# Side-chain changes at the interface of a minibinder and a Sce7726 family protein

The starting design is a 67-residue minibinder that meets its target, a Sce7726 family protein from Mycobacteriales, with three strands and two helices. All structures and effects described here are predictions, and none rests on a binding measurement.

Target sequence: MSYSAGMRDVDIRAALVEQLRREFDGDKIVNEMGLCLGATRVDVAVINGSLHGYEIKSDRDTLARLPAQIELYSKVLDFCTIVCGARYLDKVRKIVPPWWGIVETCDLDGTVILKQRRKPRRNRKCDSLAVAQLLWRDEAASLLKTRGEWVKARETRWHLWDRLAEWPITDLQLGVRSQLKVRPAW

Starting design: VEIEVYRRGDNWIVFILFTRPGYPPYPVLALLSSSSSPSRILYIIRRIIEDERRRDNNGFDDDYYDR

Structure prediction before any mutation:
Amino acid sequence: MSYSAGMRDVDIRAALVEQLRREFDGDKIVNEMGLCLGATRVDVAVINGSLHGYEIKSDRDTLARLPAQIELYSKVLDFCTIVCGARYLDKVRKIVPPWWGIVETCDLDGTVILKQRRKPRRNRKCDSLAVAQLLWRDEAASLLKTRGEWVKARETRWHLWDRLAEWPITDLQLGVRSQLKVRPAW
Amino acid sequence: VEIEVYRRGDNWIVFILFTRPGYPPYPVLALLSSSSSPSRILYIIRRIIEDERRRDNNGFDDDYYDR
Repeated sequence: MSYSAGMRDVDIRAALVEQLRREFDGDKIVNEMGLCLGATRVDVAVINGSLHGYEIKSDRDTLARLPAQIELYSKVLDFCTIVCGARYLDKVRKIVPPWWGIVETCDLDGTVILKQRRKPRRNRKCDSLAVAQLLWRDEAASLLKTRGEWVKARETRWHLWDRLAEWPITDLQLGVRSQLKVRPAW
Repeated sequence: VEIEVYRRGDNWIVFILFTRPGYPPYPVLALLSSSSSPSRILYIIRRIIEDERRRDNNGFDDDYYDR
């Protein structure tokens, strides 16, 4: 029996996480990862040789916040994918940039099905400061020290982020991911 | 078509990988309750395969295959 009320976020998230475990075996999966100093949170992230983000729009959600989420996620994530049902698929194709991936969610008589409709492409326009701001102060300090830079005990996270933002973007992205991979709690 | 069925926690996972020569594999994943019968699982598999064959005939989501 199919229900007209649509799939719940929790059911979609469970299926998505299982698909990600298969695709990215052994890689770190994070729920509700904060971005841009907490201005937004992506529903699911995967951290490996890239930073992947997945935004879930269940049938119970509106798309009202999606344009702002696209702007903020695109500052930070290497790959972005929207996960949505058929009712939103046509509208989503018009709203998200072409480099975003699309996963369609289907409810087949009470069963959640995920179908990959478009693979994401790599983001080429990440913002260095937004990437640096993913790190806690201690992580930012540790990363600077790997390059032999001195860090003052009372130097603020704002100053450390600014210093990291001057790094070549590829070096910064690699360093940030290395810190996020070993972060013990999320 | 490659099909894998396995249990994880309170769910059955059905993973179906559609292959087409010269194109990347196309995955479909279904999540079913652990209480689902074998006949329910087989029904879901059949429906997924039928739906994807209908999609191919109608040209839906051609962008995926053009990459």

The binder's third strand pairs with a target strand, through backbone hydrogen bonds from L29 to target L114 and from L31 to target V112. Its first two strands face a target helix bearing E18 and R22. Its first helix lies along the target from L108 to R117, and its second reaches target R93 and K119.

Each trial mutates the running best, initially the starting design. Mutations are discarded unless they improve on it.

## Trial 1: R40K

R40, in the binder's first helix, rests against target D109 and hydrogen-bonds to that residue's backbone and to target T111. Replacing it with lysine is predicted to be harmless. K40 keeps only the bond to the backbone, and binder R47 loses its salt bridge to target D109, suggesting that these polar contacts are partly dispensable.

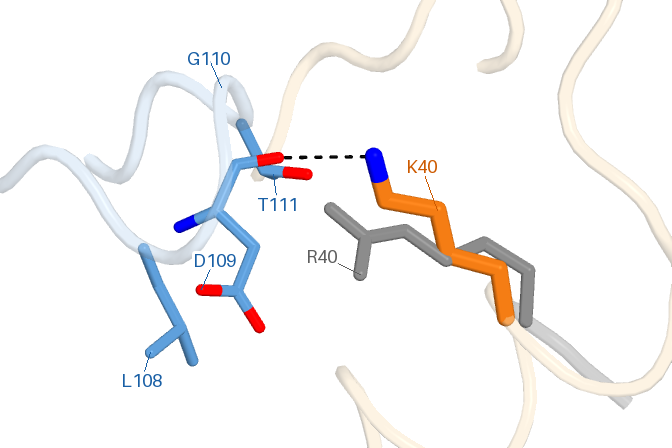
R40K beside target L108, D109, G110 and T111, with the old side chain in gray, the new one in orange and target residues in blue. Only one of the repeated predictions is pictured each time, with dashes for its possible hydrogen bonds; a bond that most other predictions lack is treated as absent in the text.

## Trial 2: Y64V

In the binder's second helix, Y64 lies against target Q116, R117 and K119. With valine here, the design is expected to bind about as well as before. V64 has no lasting target contact, while binder P27 gains a backbone hydrogen bond to target Q116. Either the ring contributes little or the added strand pairing compensates.

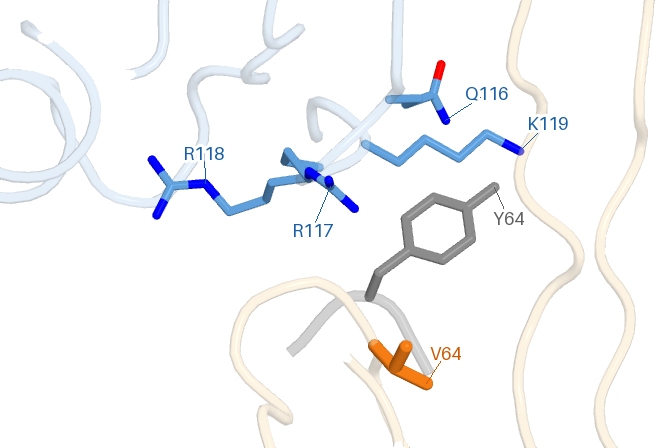
Y64V with target Q116, R117, R118 and K119.

## Trial 3: R8K/R47P

R8, on the binder's first strand, forms a salt bridge with target E18 close to the like-charged target R21. R47, in the first helix, touches target L108 and pairs with target D109. Together the mutations are predicted to be severely damaging, and the binder can no longer be placed reliably on the target. Proline lacks a backbone amide hydrogen and may disrupt the helix, although its effect cannot be separated from that of the lysine.

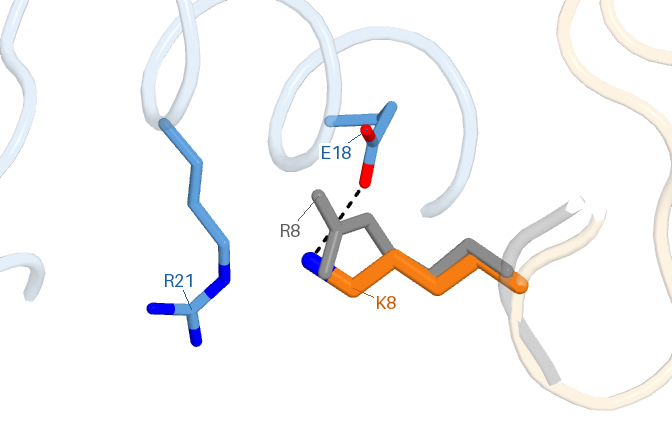
R8K with target E18 and R21.

## Trial 4: A30V

A30 sits in the binder's pairing strand and only grazes target T111, V112 and I113. Valine is predicted to destabilize the complex greatly. V30 presses against target I113, while binder Y43 and R47 lose their bonds to target D109 and binder Y6 loses its hydrogen bond to target R22. The branched side chain probably needs more room than the site offers, shifting the binder.

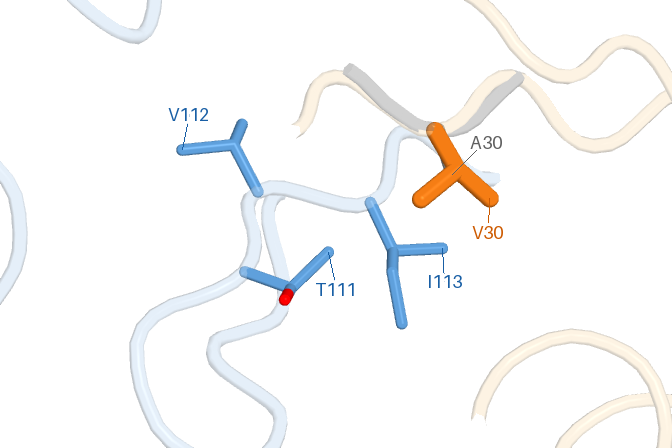
A30V with target T111, V112 and I113.

## Trial 5: Y6D/F15E

Binder Y6 touches and hydrogen-bonds to target E18 and R22, and F15, on the second strand, also lies against that arginine. Exchanging both rings for acids gives a poorer predicted binder. Each acid forms a salt bridge with target R22, but binder R8 loses its own with target E18. The new charge pairs may not repay the loss of aromatic surface and the added negative charge near that glutamate.

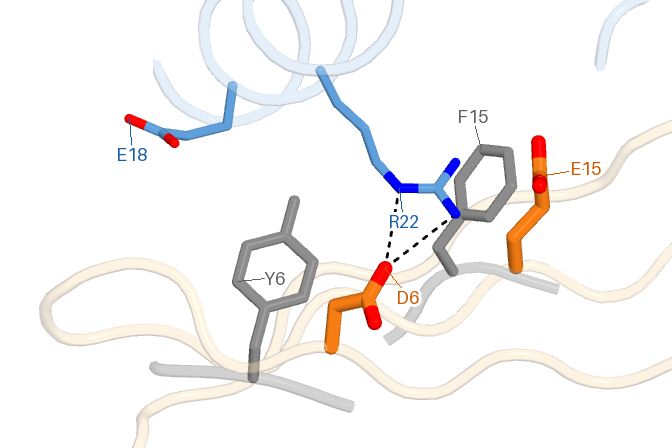
Y6D/F15E with target E18 and R22.

## Trial 6: E4Y/V28L

E4, on the binder's first strand, makes a salt bridge with target R22, and V28, on the third, touches target K115. The double mutant is expected to be a much weaker binder. Y4 meets target R22 without pairing its charge, L28 reaches target I113 as well as K115, and binder Y6 loses its hydrogen bonds to the target helix. The missing acid, crowding beside the paired strands, or both could be responsible.

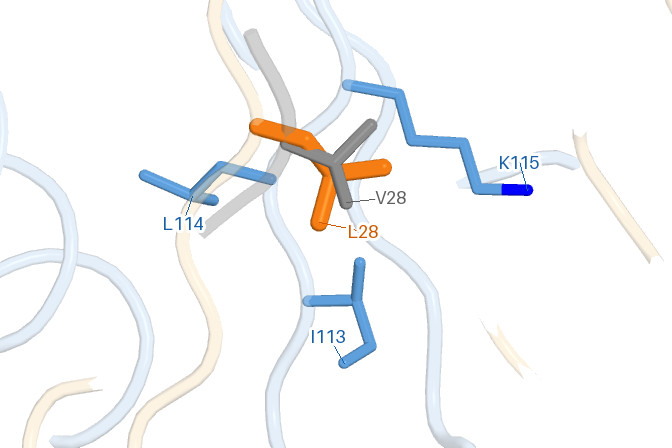
V28L with target I113, L114 and K115.

## Trial 7: I13R/D61E

I13, on the binder's second strand, rests against target E18, while D61, in the second helix, pairs with target R93. This combination is predicted to destabilize the complex markedly. R13 gains a salt bridge to target E18, but binder Y6 and R8 give up contacts with that residue, and E61 finds no steady partner. Arginine may displace its neighbours, though the lost bridge to target R93 could also matter.

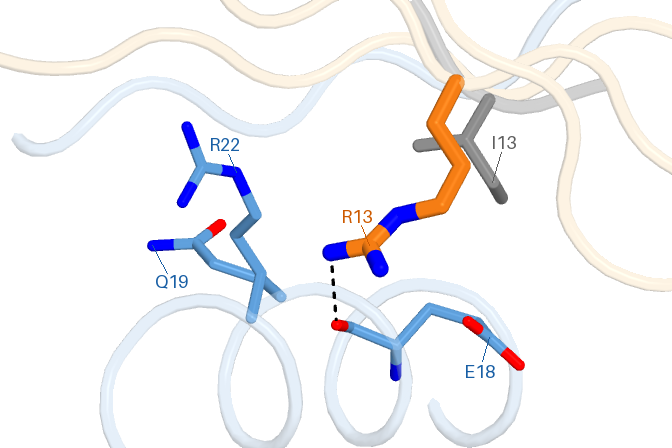
I13R with target E18, Q19 and R22.

## Trial 8: R67N

R67, the binder's C-terminal residue, has no persistent contact with the target. Asparagine is predicted to be tolerated, with no real gain. N67 merely brushes target R121, consistent with a chain end that contributes little to the interface.

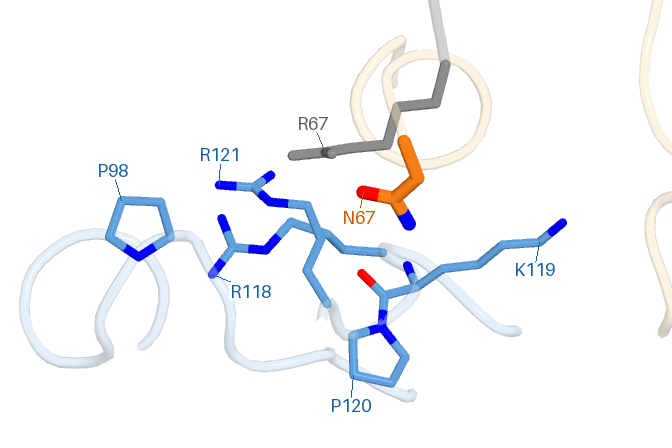
R67N with target P98, R118, K119, P120 and R121.

## Trial 9: E4I/R47I

Binder E4 and R47 form salt bridges with target R22 and D109, respectively, and R47 also touches target L108. Isoleucine at both positions is predicted to be damaging. I4 touches target R22 and I47 touches target L108, but both bridges vanish, while binder D51 gains one to target K115. Since the R47 bridge disappears harmlessly in trial 1, the acid at position 4 may be the greater loss, although neither mutation is tested alone.

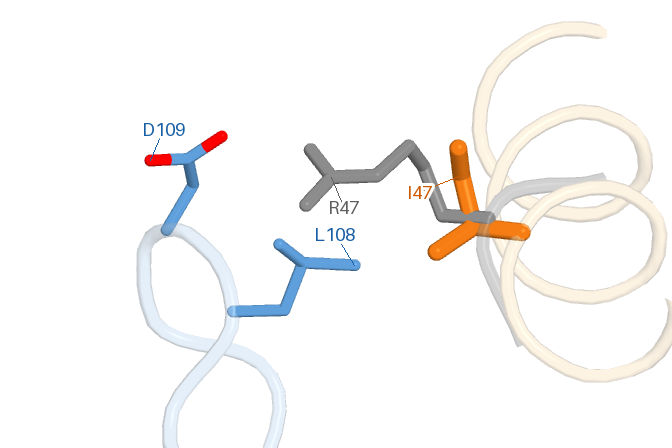
R47I with target L108 and D109.

## Trial 10: Y26A/E52D

Y26, on the binder's third strand, leans on target Q116, and E52, in the first helix, forms a salt bridge with target K115. Shortening both is predicted to be harmless. Neither new residue keeps a steady target contact, but binder D51 takes over the bridge to target K115, which may cushion the change.

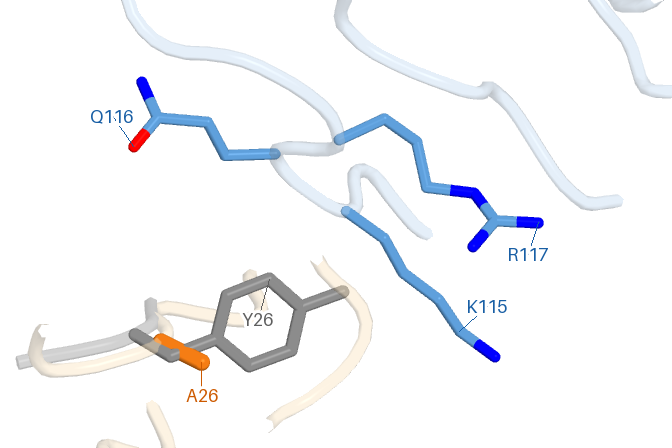
Y26A with target K115, Q116 and R117.

## Trial 11: A30S

This mutation adds a hydroxyl to binder A30, which lightly contacts target T111, V112 and I113. The result is a far poorer predicted binder, even though S30 hydrogen-bonds to the backbone of target V112. That bond may not cover the cost of removing a hydroxyl from water. Taken with A30V, the outcome suggests a site that needs a side chain both small and nonpolar.

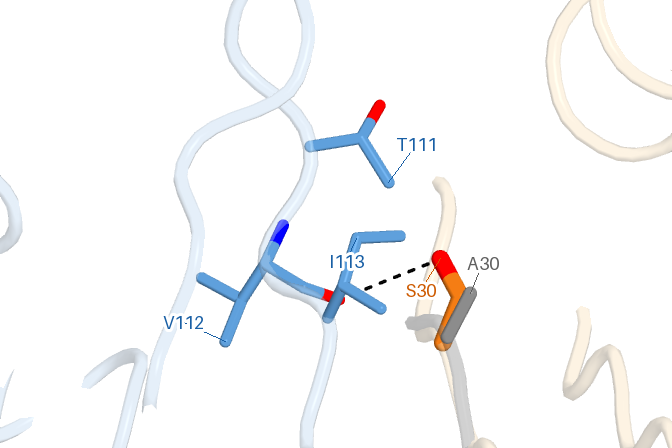
A30S with target T111, V112 and I113.

## Trial 12: L31R/R40F

Binder L31 covers target A14 and A15 and pairs its backbone with target V112, while binder R40 hydrogen-bonds to target D109 and T111. The mutations are predicted neither to stabilize nor to destabilize the complex appreciably. R31 preserves the leucine's contacts, plausibly using its aliphatic stem to cover the alanines. F40 lies against target D109 without hydrogen bonds, again suggesting that position 40 is permissive.

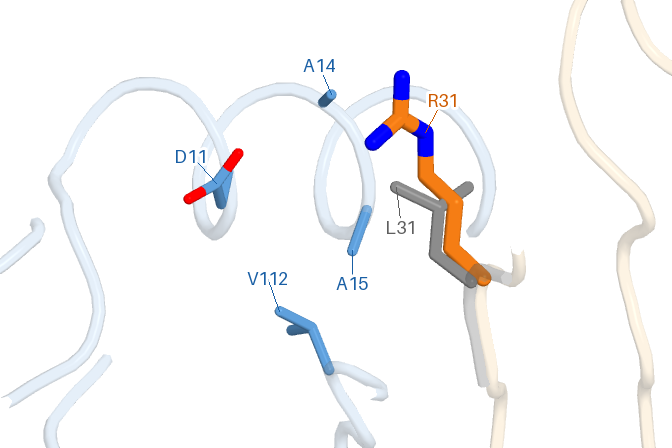
L31R with target D11, A14, A15 and V112.

## Trial 13: L29H

From the pairing strand, binder L29 reaches A15, E18 and Q19 on the target helix. The histidine variant is expected to be a weaker binder. H29 keeps the backbone bond to target L114, but its side chain now meets target Q19 and R22, and binder Y6 loses its hydrogen bonds to that helix. A flat, polar ring probably fits this space less well than leucine.

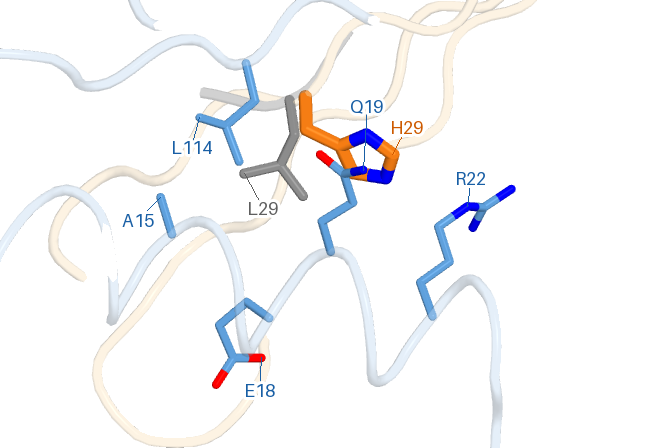
L29H with target A15, E18, Q19, R22 and L114.

## Trial 14: F15Y/I44V

Binder F15 lies against target R22, and I44, in the first helix, contacts target L108 and T111. The pair is predicted to stabilize the complex, and both mutations enter the running best. Y15 stays against target R22, V44 retains target T111, and binder Y43 now touches target L108, while several contacts with target D109 are lost. Tyrosine may suit the charged surroundings, or valine may let the helix settle, but the contacts do not clearly explain the gain.

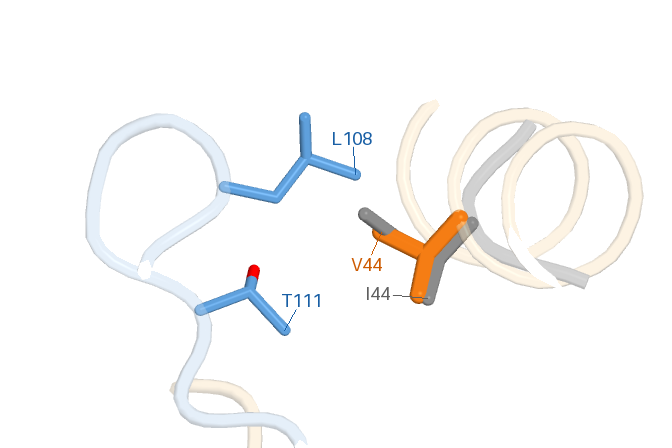
I44V with target L108 and T111.

## Trial 15: L29A/D62Y

Binder L29 still contacts target A15, E18 and Q19, whereas D62, in the second helix, only skims target R117. Mutating both yields a poorer predicted binder than the running best. A29 keeps its backbone pairing but reaches only Q19 on the target helix, and Y62 remains peripheral. Lost leucine packing is the likelier cause, in keeping with L29H, though a cost from D62Y cannot be excluded.

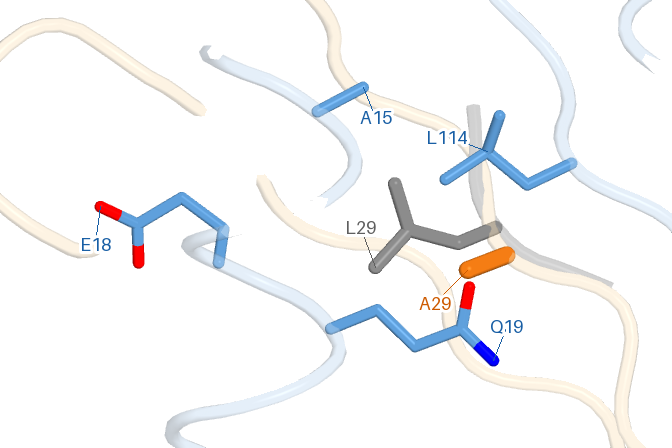
L29A with target A15, E18, Q19 and L114.

## Trial 16: E4D/R8S

On the binder's first strand, E4 pairs with target R22, and R8 pairs with target E18 while lying near target R21. The shorter side chains are predicted to be advantageous, and both are carried forward. D4 keeps the salt bridge and nestles against target R22, and S8 hydrogen-bonds to target E18. Binder Y15 gains a hydrogen bond to target E23, and binder P27 a backbone bond to target Q116, although binder Y6 loses its hydrogen bonds. Relief of repulsion from target R21 and a closer fit of the acid may both contribute.

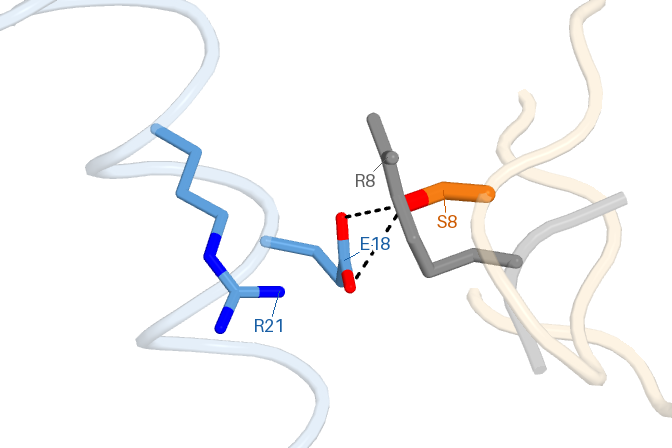
R8S with target E18 and R21.

## Trial 17: I13T

In the running best, binder I13 still sits against target E18. Threonine is predicted to destabilize the complex. T13 maintains the contact, and binder Y6 and L29 regain contacts with the same glutamate, while binder D4 fits less closely against target R22. These shifts offer no clear explanation, but a preference for a hydrophobic residue here would also agree with trial 7.

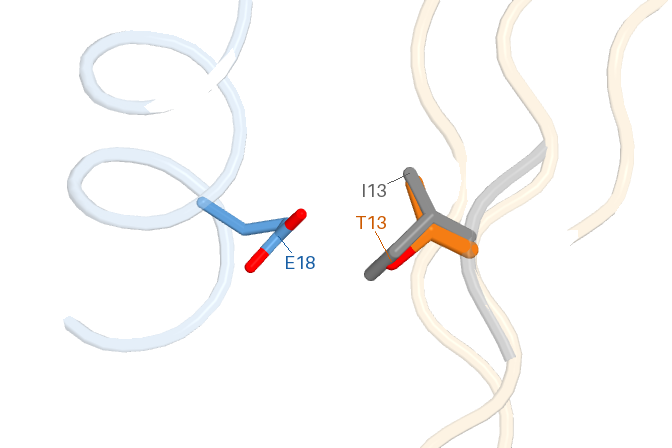
I13T with target E18.

## Trial 18: P27W

P27, on the binder's third strand, touches target Q116 and shares a backbone hydrogen bond with it. With tryptophan, the design is expected to be a stronger binder and becomes the running best. W27 spreads across target Q19, V103, L114 and Q116, keeping the backbone pairing and adding hydrogen bonds to the last of these. The indole probably covers a partly hydrophobic patch beyond proline's reach, and removing proline frees a backbone amide to donate a hydrogen bond. These gains appear to outweigh the lost contact between binder Y15 and target E23.

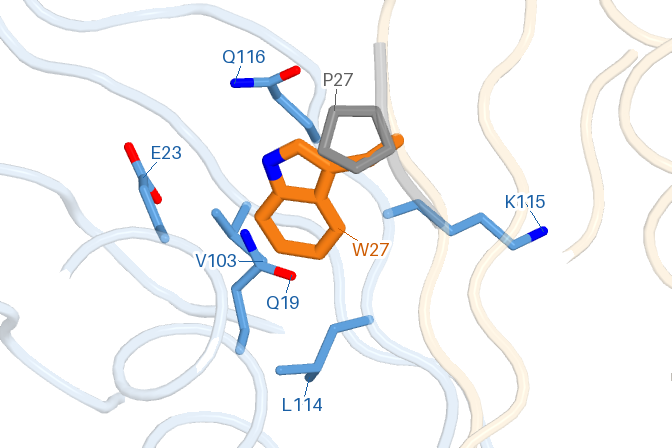
P27W with target Q19, E23, V103, L114, K115 and Q116.

## The final design: E4D/R8S/F15Y/P27W/I44V

The overall best design combines the mutations of trials 14, 16 and 18. It is a far better predicted binder than the starting design, and its interface is modelled with confidence.

Final sequence: VEIDVYRSGDNWIVYILFTRPGYPPYWVLALLSSSSSPSRILYVIRRIIEDERRRDNNGFDDDYYDR

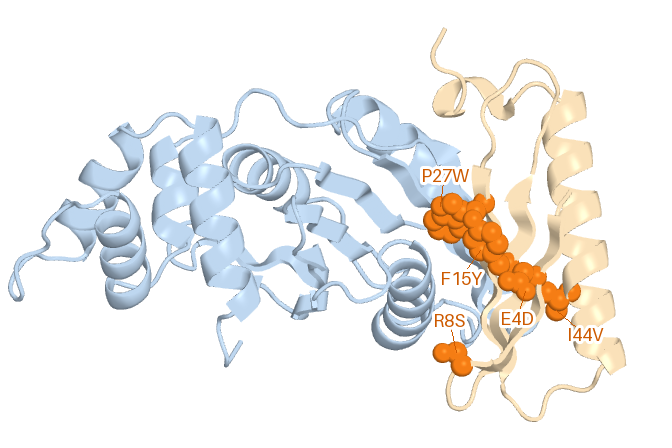
The whole final complex, with the target in pale blue, the binder in pale orange and side chains that differ from the start as orange spheres.

## What the target wants from a binder

The predictions favor a binder strand paired with target V112, L114 and Q116 through binder positions 31, 29 and 27. Along it they prefer tryptophan at 27, reaching target V103 and L114, leucine at 29 and alanine at 30. Position 30 is especially sensitive: valine and serine each add a contact, yet both are predicted to be severely damaging.

Facing the target helix, the favored binder offers an acid at 4 and an aromatic ring at 15 to target R22, and serine at 8 and isoleucine at 13 to target E18. In its first helix, V44, R47 and I48 cover target L108, T111 and I113. The preferences at 4, 8, 15 and 44 come from paired mutations and are individually less certain. Binder positions 26, 31, 40, 52, 64 and 67 tolerate the substitutions tried.

The predictions argue against histidine at 29 and threonine at 13. Paired mutations also caution against proline in the first helix, removing the acid at 4, trimming the leucine at 29 and replacing the rings at 6 and 15 with acids. Overall, they favor close fit along the paired strands over additional salt bridges.